The starting design was an antibody Fv modelled against a (2Fe-2S) ferredoxin domain-containing protein from Bacillota. Its heavy chain (HC) made most of the contacts, with the light chain (LC) joining at the target's C-terminal end. Residues are numbered sequentially along each chain, not by an antibody scheme.

Target: MVVQVCVGSSCHLKGSEKIVELLQKYVAEGHYEDDVVLTGSFCTGRCNRLGVTVAVDDEAVTGVTEENFKEFWNDKVLKKLAKNEL

Starting design: VH: EVQLVQSGAEVKKPGESLKISCKGSGYTFTDYYIGWVRQMPGKGLEWMGIIVPEISLTRYSPSFQGQVTISADKSISTAYLQWSSLKASDTAMYYCARMKSGKRHQHEFDYWGQGTLVTVSS VL: QSVLTQPPSVSGAPGQRVTISCTGSSSNIGAGYSVHWYQQLPGTAPKLLIYGNNKRPSGVPDRFSGSKSGTSASLAITGLQSEDEADYYCQSFDESTFQFVFGGGTKLTVL

Predicted complex (target, then binder):
Amino acid sequence: MVVQVCVGSSCHLKGSEKIVELLQKYVAEGHYEDDVVLTGSFCTGRCNRLGVTVAVDDEAVTGVTEENFKEFWNDKVLKKLAKNEL
Amino acid sequence: EVQLVQSGAEVKKPGESLKISCKGSGYTFTDYYIGWVRQMPGKGLEWMGIIVPEISLTRYSPSFQGQVTISADKSISTAYLQWSSLKASDTAMYYCARMKSGKRHQHEFDYWGQGTLVTVSS
Amino acid sequence: QSVLTQPPSVSGAPGQRVTISCTGSSSNIGAGYSVHWYQQLPGTAPKLLIYGNNKRPSGVPDRFSGSKSGTSASLAITGLQSEDEADYYCQSFDESTFQFVFGGGTKLTVL
């Protein structure tokens, strides 16, 4: 699985560094270090004013924040990882 | 210390319902999967199914699909195995066991509950 | 029938070496899935003995060892002791049925 965090200037101001930290933490705590590739992405100005844009493989998810991160992780990342493993 | 503590032995009649429990302690419950394993008297181990407690995603062995329900309450670090209508052939020892998530950990069951003996007789 | 085949029983004298085989197929062990081994002492829950083909958890003596080759795996026990008398199960994952699979179990008797 490839997870791409938008690193454009608008997403940097909306806390893309914190979203990367949370992704790294959740990957490590869930033991998915060998299942997930975290990388930066040059978004084409697709950053939402409400949060950071994160692509999970080829699905773009807008508006990711620290407050909604766990819901994003469970619904968009963990569910897919667990289905592919189990 | 990691522990899985199961509910006590059950004596039931055919047609009765039953829900048995498995409580995890000494670790972060939602970072691991919980599997259920049946052992019929004098027989081997049979994988029944597995749950991802954080999201309640389940997968059943084909032999147990539709025969049992696996669930979890992550707020109390507890997984469940339940029958809506027990049969005499459900008489067995039932174990819960913990599995690390992720392909690097290769799907071993590293800690086991003490077992719950279920006896179903008329 | 178990997806993974084990001999029903093996025996050895104290101090001897015994092996327990676990025979799978191209859809499990032969597809590269690891083999794990469990010891079940009489009247007790199974305990993880060997994981990842050949690794020992903390507290398992080094006289227990595992190996994997082709579609088969083997558990070896050296310096056999009376407390080794137990049932032993191998376990892997089968990608054709998408399930965790156990061997039928092997009863080890110490003579």

The site had two parts. CDR-H1 and CDR-H3 met the target's acidic stretch from Glu29 to Asp35, while CDR-H2 lay along the helical region from Lys70 to Lys83. Just beyond that region, target Glu85 was held by HC Tyr33 and CDR-H3, and target Leu86 sat between the two chains. All structures and outcomes were computed rather than measured, each mutation's effect being inferred from how the predicted interface was rated.

## HC H105T

The first variant carried H105T, at a CDR-H3 histidine with no consistent target contact. Predicted binding fell sharply. The variant could not be placed reliably on the target, and the contacts did not explain why, although the histidine may have supported the loop's shape.

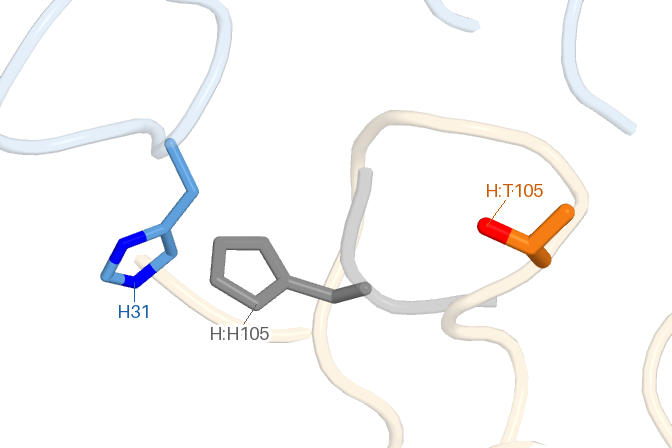
HC H105T laid onto the earlier design's pose near target His31, with the old side chain gray, the new one orange and the target blue. Dashes in these pictures mark polar contacts in a single prediction; the text goes by what most predictions agree on, which may be fewer bonds.

## HC I50W

I50W enlarged a CDR-H2 residue that rested against target Leu86. Relative to the starting design, it seemed to strongly disfavor complex formation in the model. No dependable pose emerged, perhaps because the space around that leucine could not accommodate an indole ring.

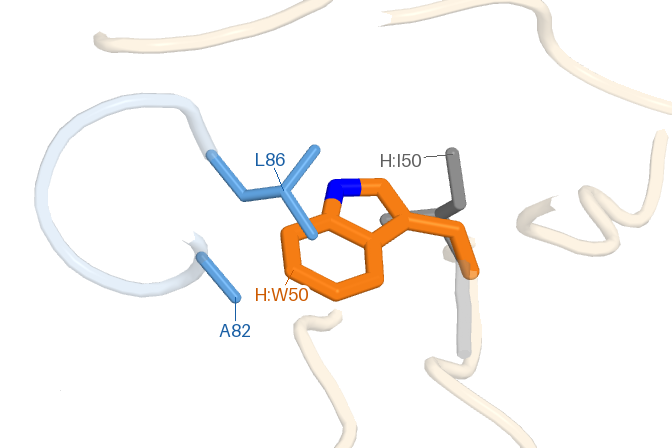
HC I50W laid onto the earlier design's pose, with target Ala82 and Leu86.

## HC L57W

L57W replaced the CDR-H2 leucine lying against target Ala82 and Lys83. When introduced into the binder, it greatly impaired predicted binding. The arrangement of the complex became uncertain; a large, rigid ring may have fitted this helical surface less well than leucine.

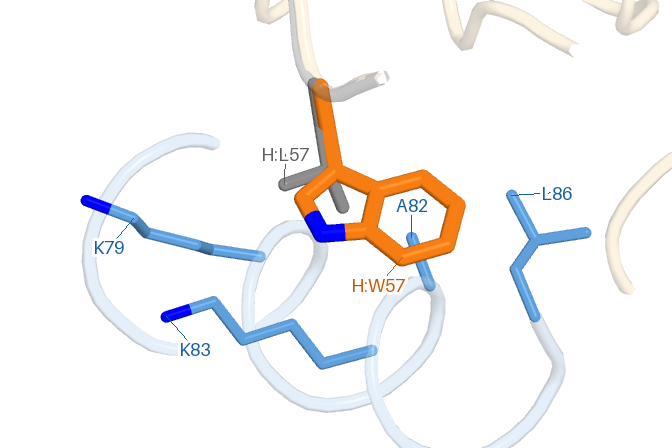
HC L57W laid onto the earlier design's pose, with target Lys79, Ala82, Lys83 and Leu86.

## HC H107W

H107W altered the CDR-H3 histidine in contact with target Glu85. The computed verdict was a much poorer binder than the starting design. Without a reliable pose the cause remained conjectural, but a compact, polar ring probably suited the glutamate's surroundings better.

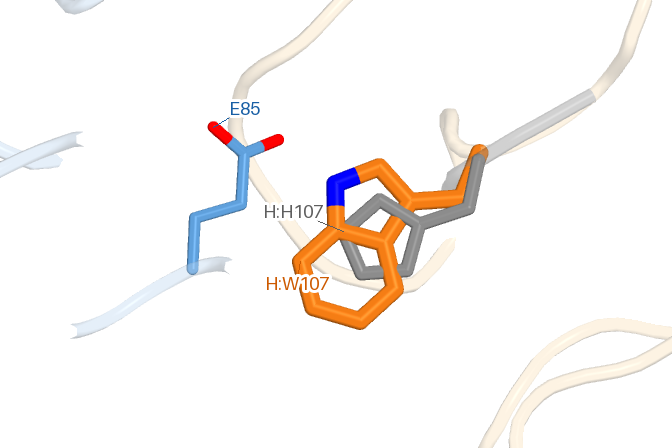
HC H107W laid onto the earlier design's pose, with target Glu85.

## LC F98R

F98R put arginine in place of a CDR-L3 phenylalanine that leaned on target Leu86. Predicted binding rose, and this variant became the best design so far. LC Arg98 hydrogen-bonded to the backbone of that leucine. Because Leu86 ended the modelled target chain, its exposed oxygens plausibly suited a positively charged donor better than an aromatic ring.

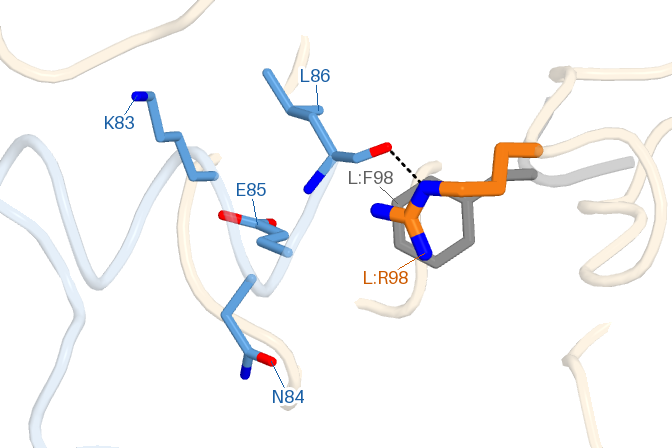
LC F98R with target Lys83, Asn84, Glu85 and Leu86.

## HC R59I

With LC F98R retained, R59I changed a CDR-H2 arginine that both lay against target Leu86 and hydrogen-bonded to its backbone. Compared with the best design so far, the modelled complex appeared far less favorable. No trustworthy pose was obtained. Isoleucine's side chain cannot donate a hydrogen bond, which may explain the loss.

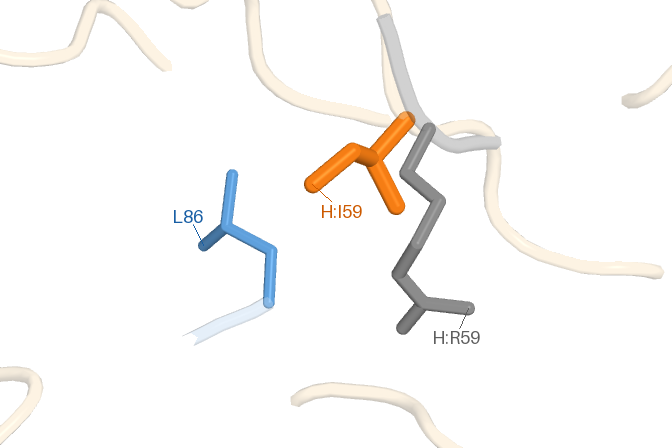
HC R59I laid onto the earlier design's pose, with target Leu86.

## HC I55R

I55R replaced the CDR-H2 isoleucine nestled among target Asn74, Leu78 and Lys79. The mutation severely weakened predicted binding and left the pose unresolved. Arginine probably sacrificed nonpolar contact with the leucine while bringing positive charge near the lysine.

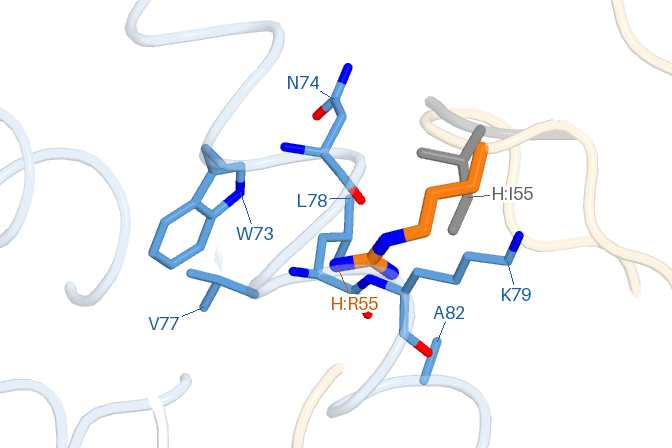
HC I55R laid onto the earlier design's pose, with target Trp73, Asn74, Val77, Leu78, Lys79 and Ala82.

## HC D31F

D31F replaced a CDR-H1 aspartate that touched target Glu29, an arrangement that held two negative charges close together. The variant was predicted to be a roughly equivalent binder and was not kept. HC Phe31 lay against target Glu29 and Gly30, suggesting that removing the like charge and extending the contact were not sufficient for a gain.

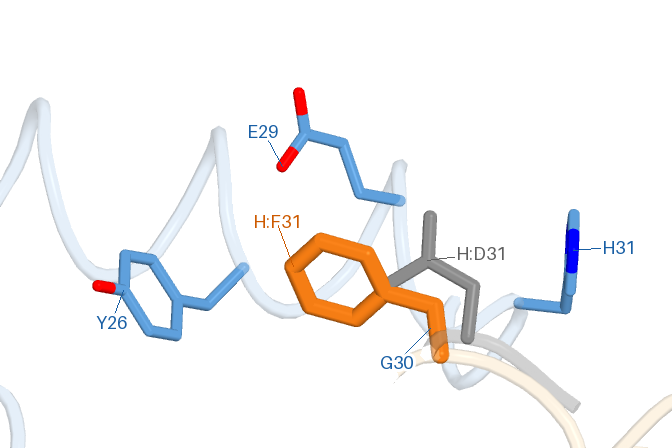
HC D31F with target Tyr26, Glu29, Gly30 and His31.

## HC E54T

E54T shortened a CDR-H2 glutamate that formed a salt bridge with target Lys70, hydrogen-bonded to Asn74 and touched both Asn74 and Leu78. Predicted binding declined, and glutamate was retained. HC Thr54 reached only target Leu78, and HC Asp31 also lost contact with target Glu29. Threonine apparently lacked the length and charge to engage the polar partners.

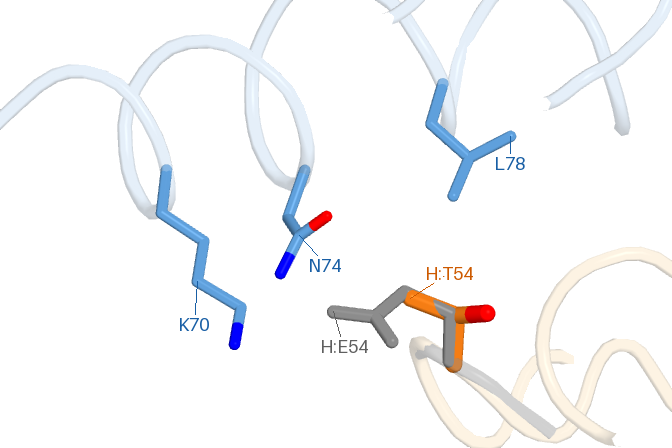
HC E54T with target Lys70, Asn74 and Leu78.

## HC K100N

K100N changed the CDR-H3 lysine resting on target His31. Relative to the best design so far, it seemed to leave modelled complex formation about the same, and it was not adopted. HC Asn100 merely grazed target Glu85, implying that the lysine's charge and contact had contributed little.

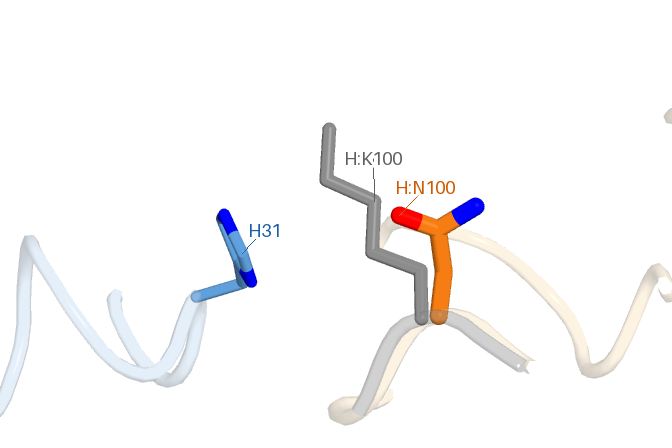
HC K100N with target His31.

## HC R59L

R59L substituted leucine for the arginine that contacted target Leu86 and bonded to its backbone. Its introduction greatly impaired predicted binding, and no reliable pose was found. That two aliphatic replacements fared alike suggested that nonpolar contact could not stand in for arginine's reach, charge or hydrogen bonding.

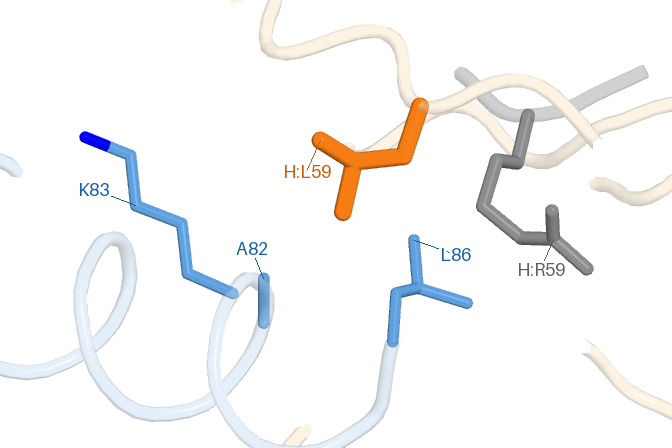
HC R59L with target Ala82, Lys83 and Leu86.

## HC D31N

D31N converted the aspartate touching target Glu29 into its neutral amide. The prediction was an improved binder, and the mutation joined LC F98R in the best design so far. HC Asn31 stayed against the glutamate and hydrogen-bonded to its backbone. Since phenylalanine had also removed the charge without benefit, the gain likely depended on a small, neutral side chain capable of hydrogen bonding.

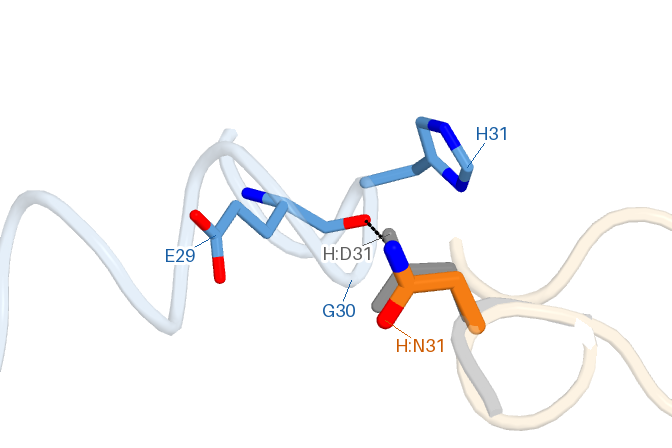
HC D31N with target Glu29, Gly30 and His31.

## LC F93R

F93R replaced a CDR-L3 phenylalanine that only brushed target Glu85 and Leu86. Predicted binding moved upward, and the mutation was carried forward. LC Arg93 hydrogen-bonded to the backbones of both residues. Elsewhere, HC Arg104 gained contact with target Glu33, and HC His107 gained a hydrogen bond to target Glu85. Another cationic donor probably suited the acidic chain end, and it may also have helped CDR-H3 settle.

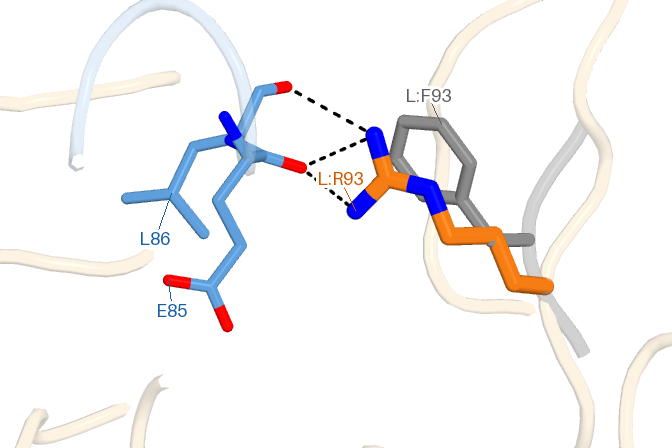
LC F93R with target Glu85 and Leu86.

## HC K100L

K100L changed a lysine that by then made only glancing contact with target His31 and Glu85. Against the best design so far, computed complex formation seemed essentially unaffected, and lysine was kept. HC Leu100 skimmed the same two residues, consistent with a peripheral position that tolerated charged, polar and nonpolar side chains.

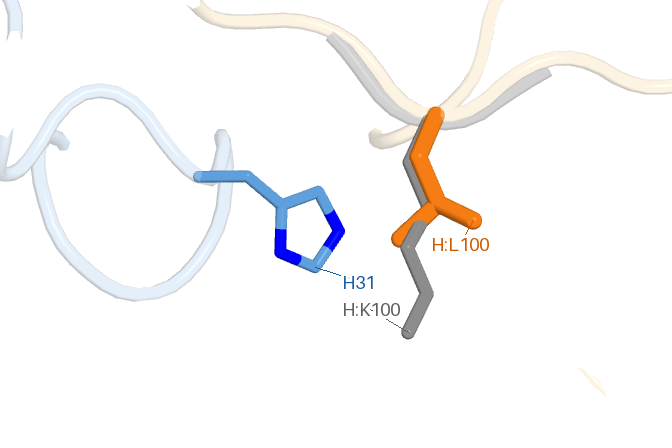
HC K100L with target His31.

## HC R104Y

R104Y replaced a CDR-H3 arginine that lay against target Glu33 and Asp34 and formed salt bridges with both. In this binder it impaired predicted binding and was set aside. HC Tyr104 contacted target Asp34 and Asp35 instead. Nearby, HC Lys103 traded its packing against target Asp35 for Glu85, while target His31 gained contact with HC Lys100 and a hydrogen bond from HC His105 to its backbone. These adjustments apparently did not compensate for the lost salt bridges.

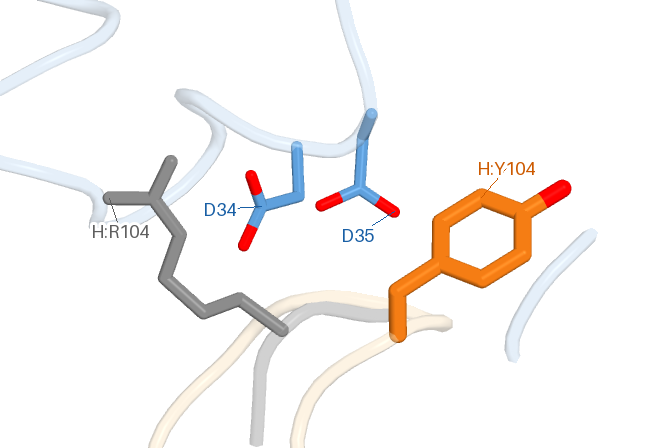
HC R104Y with target Asp34 and Asp35, the old binder laid onto the new pose.

## The resulting design

The best design overall combined LC F98R/F93R with HC D31N. It was predicted to bind far better than the starting design, and its interface was modelled with confidence.

Final design: VH: EVQLVQSGAEVKKPGESLKISCKGSGYTFTNYYIGWVRQMPGKGLEWMGIIVPEISLTRYSPSFQGQVTISADKSISTAYLQWSSLKASDTAMYYCARMKSGKRHQHEFDYWGQGTLVTVSS VL: QSVLTQPPSVSGAPGQRVTISCTGSSSNIGAGYSVHWYQQLPGTAPKLLIYGNNKRPSGVPDRFSGSKSGTSASLAITGLQSEDEADYYCQSRDESTRQFVFGGGTKLTVL

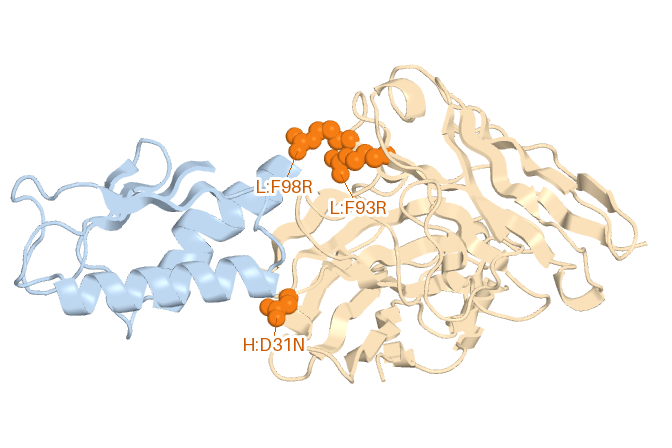
The whole final complex, with the target pale blue, the binder pale orange and the side chains that differ from the start as orange spheres.

The predictions favored surrounding the target's C-terminal end with cationic hydrogen-bond donors. HC Arg59, LC Arg93 and LC Arg98 all engaged the backbone of target Leu86, and LC Arg98 ultimately reached those of target Lys83 and Asn84 too. HC Tyr33, HC Ile50 and LC Phe100 packed around the terminal leucine, while HC Tyr33 and His107 hydrogen-bonded to target Glu85. This preference might change if the target chain continues beyond the sequence modelled.

Along the helical region, the predictions favored aliphatic side chains at HC 55 and 57, and glutamate at HC 54 opposite target Lys70. At the acidic stretch, they favored a neutral amide at HC 31 and arginine at HC 104, whereas HC 100 was permissive. They weighed against tryptophan at HC 50, 57 or 107, arginine at HC 55, aliphatic residues at HC 59, removal of the salt bridges, and threonine at HC 105, where the initial lack of steady contact had been no guarantee of tolerance.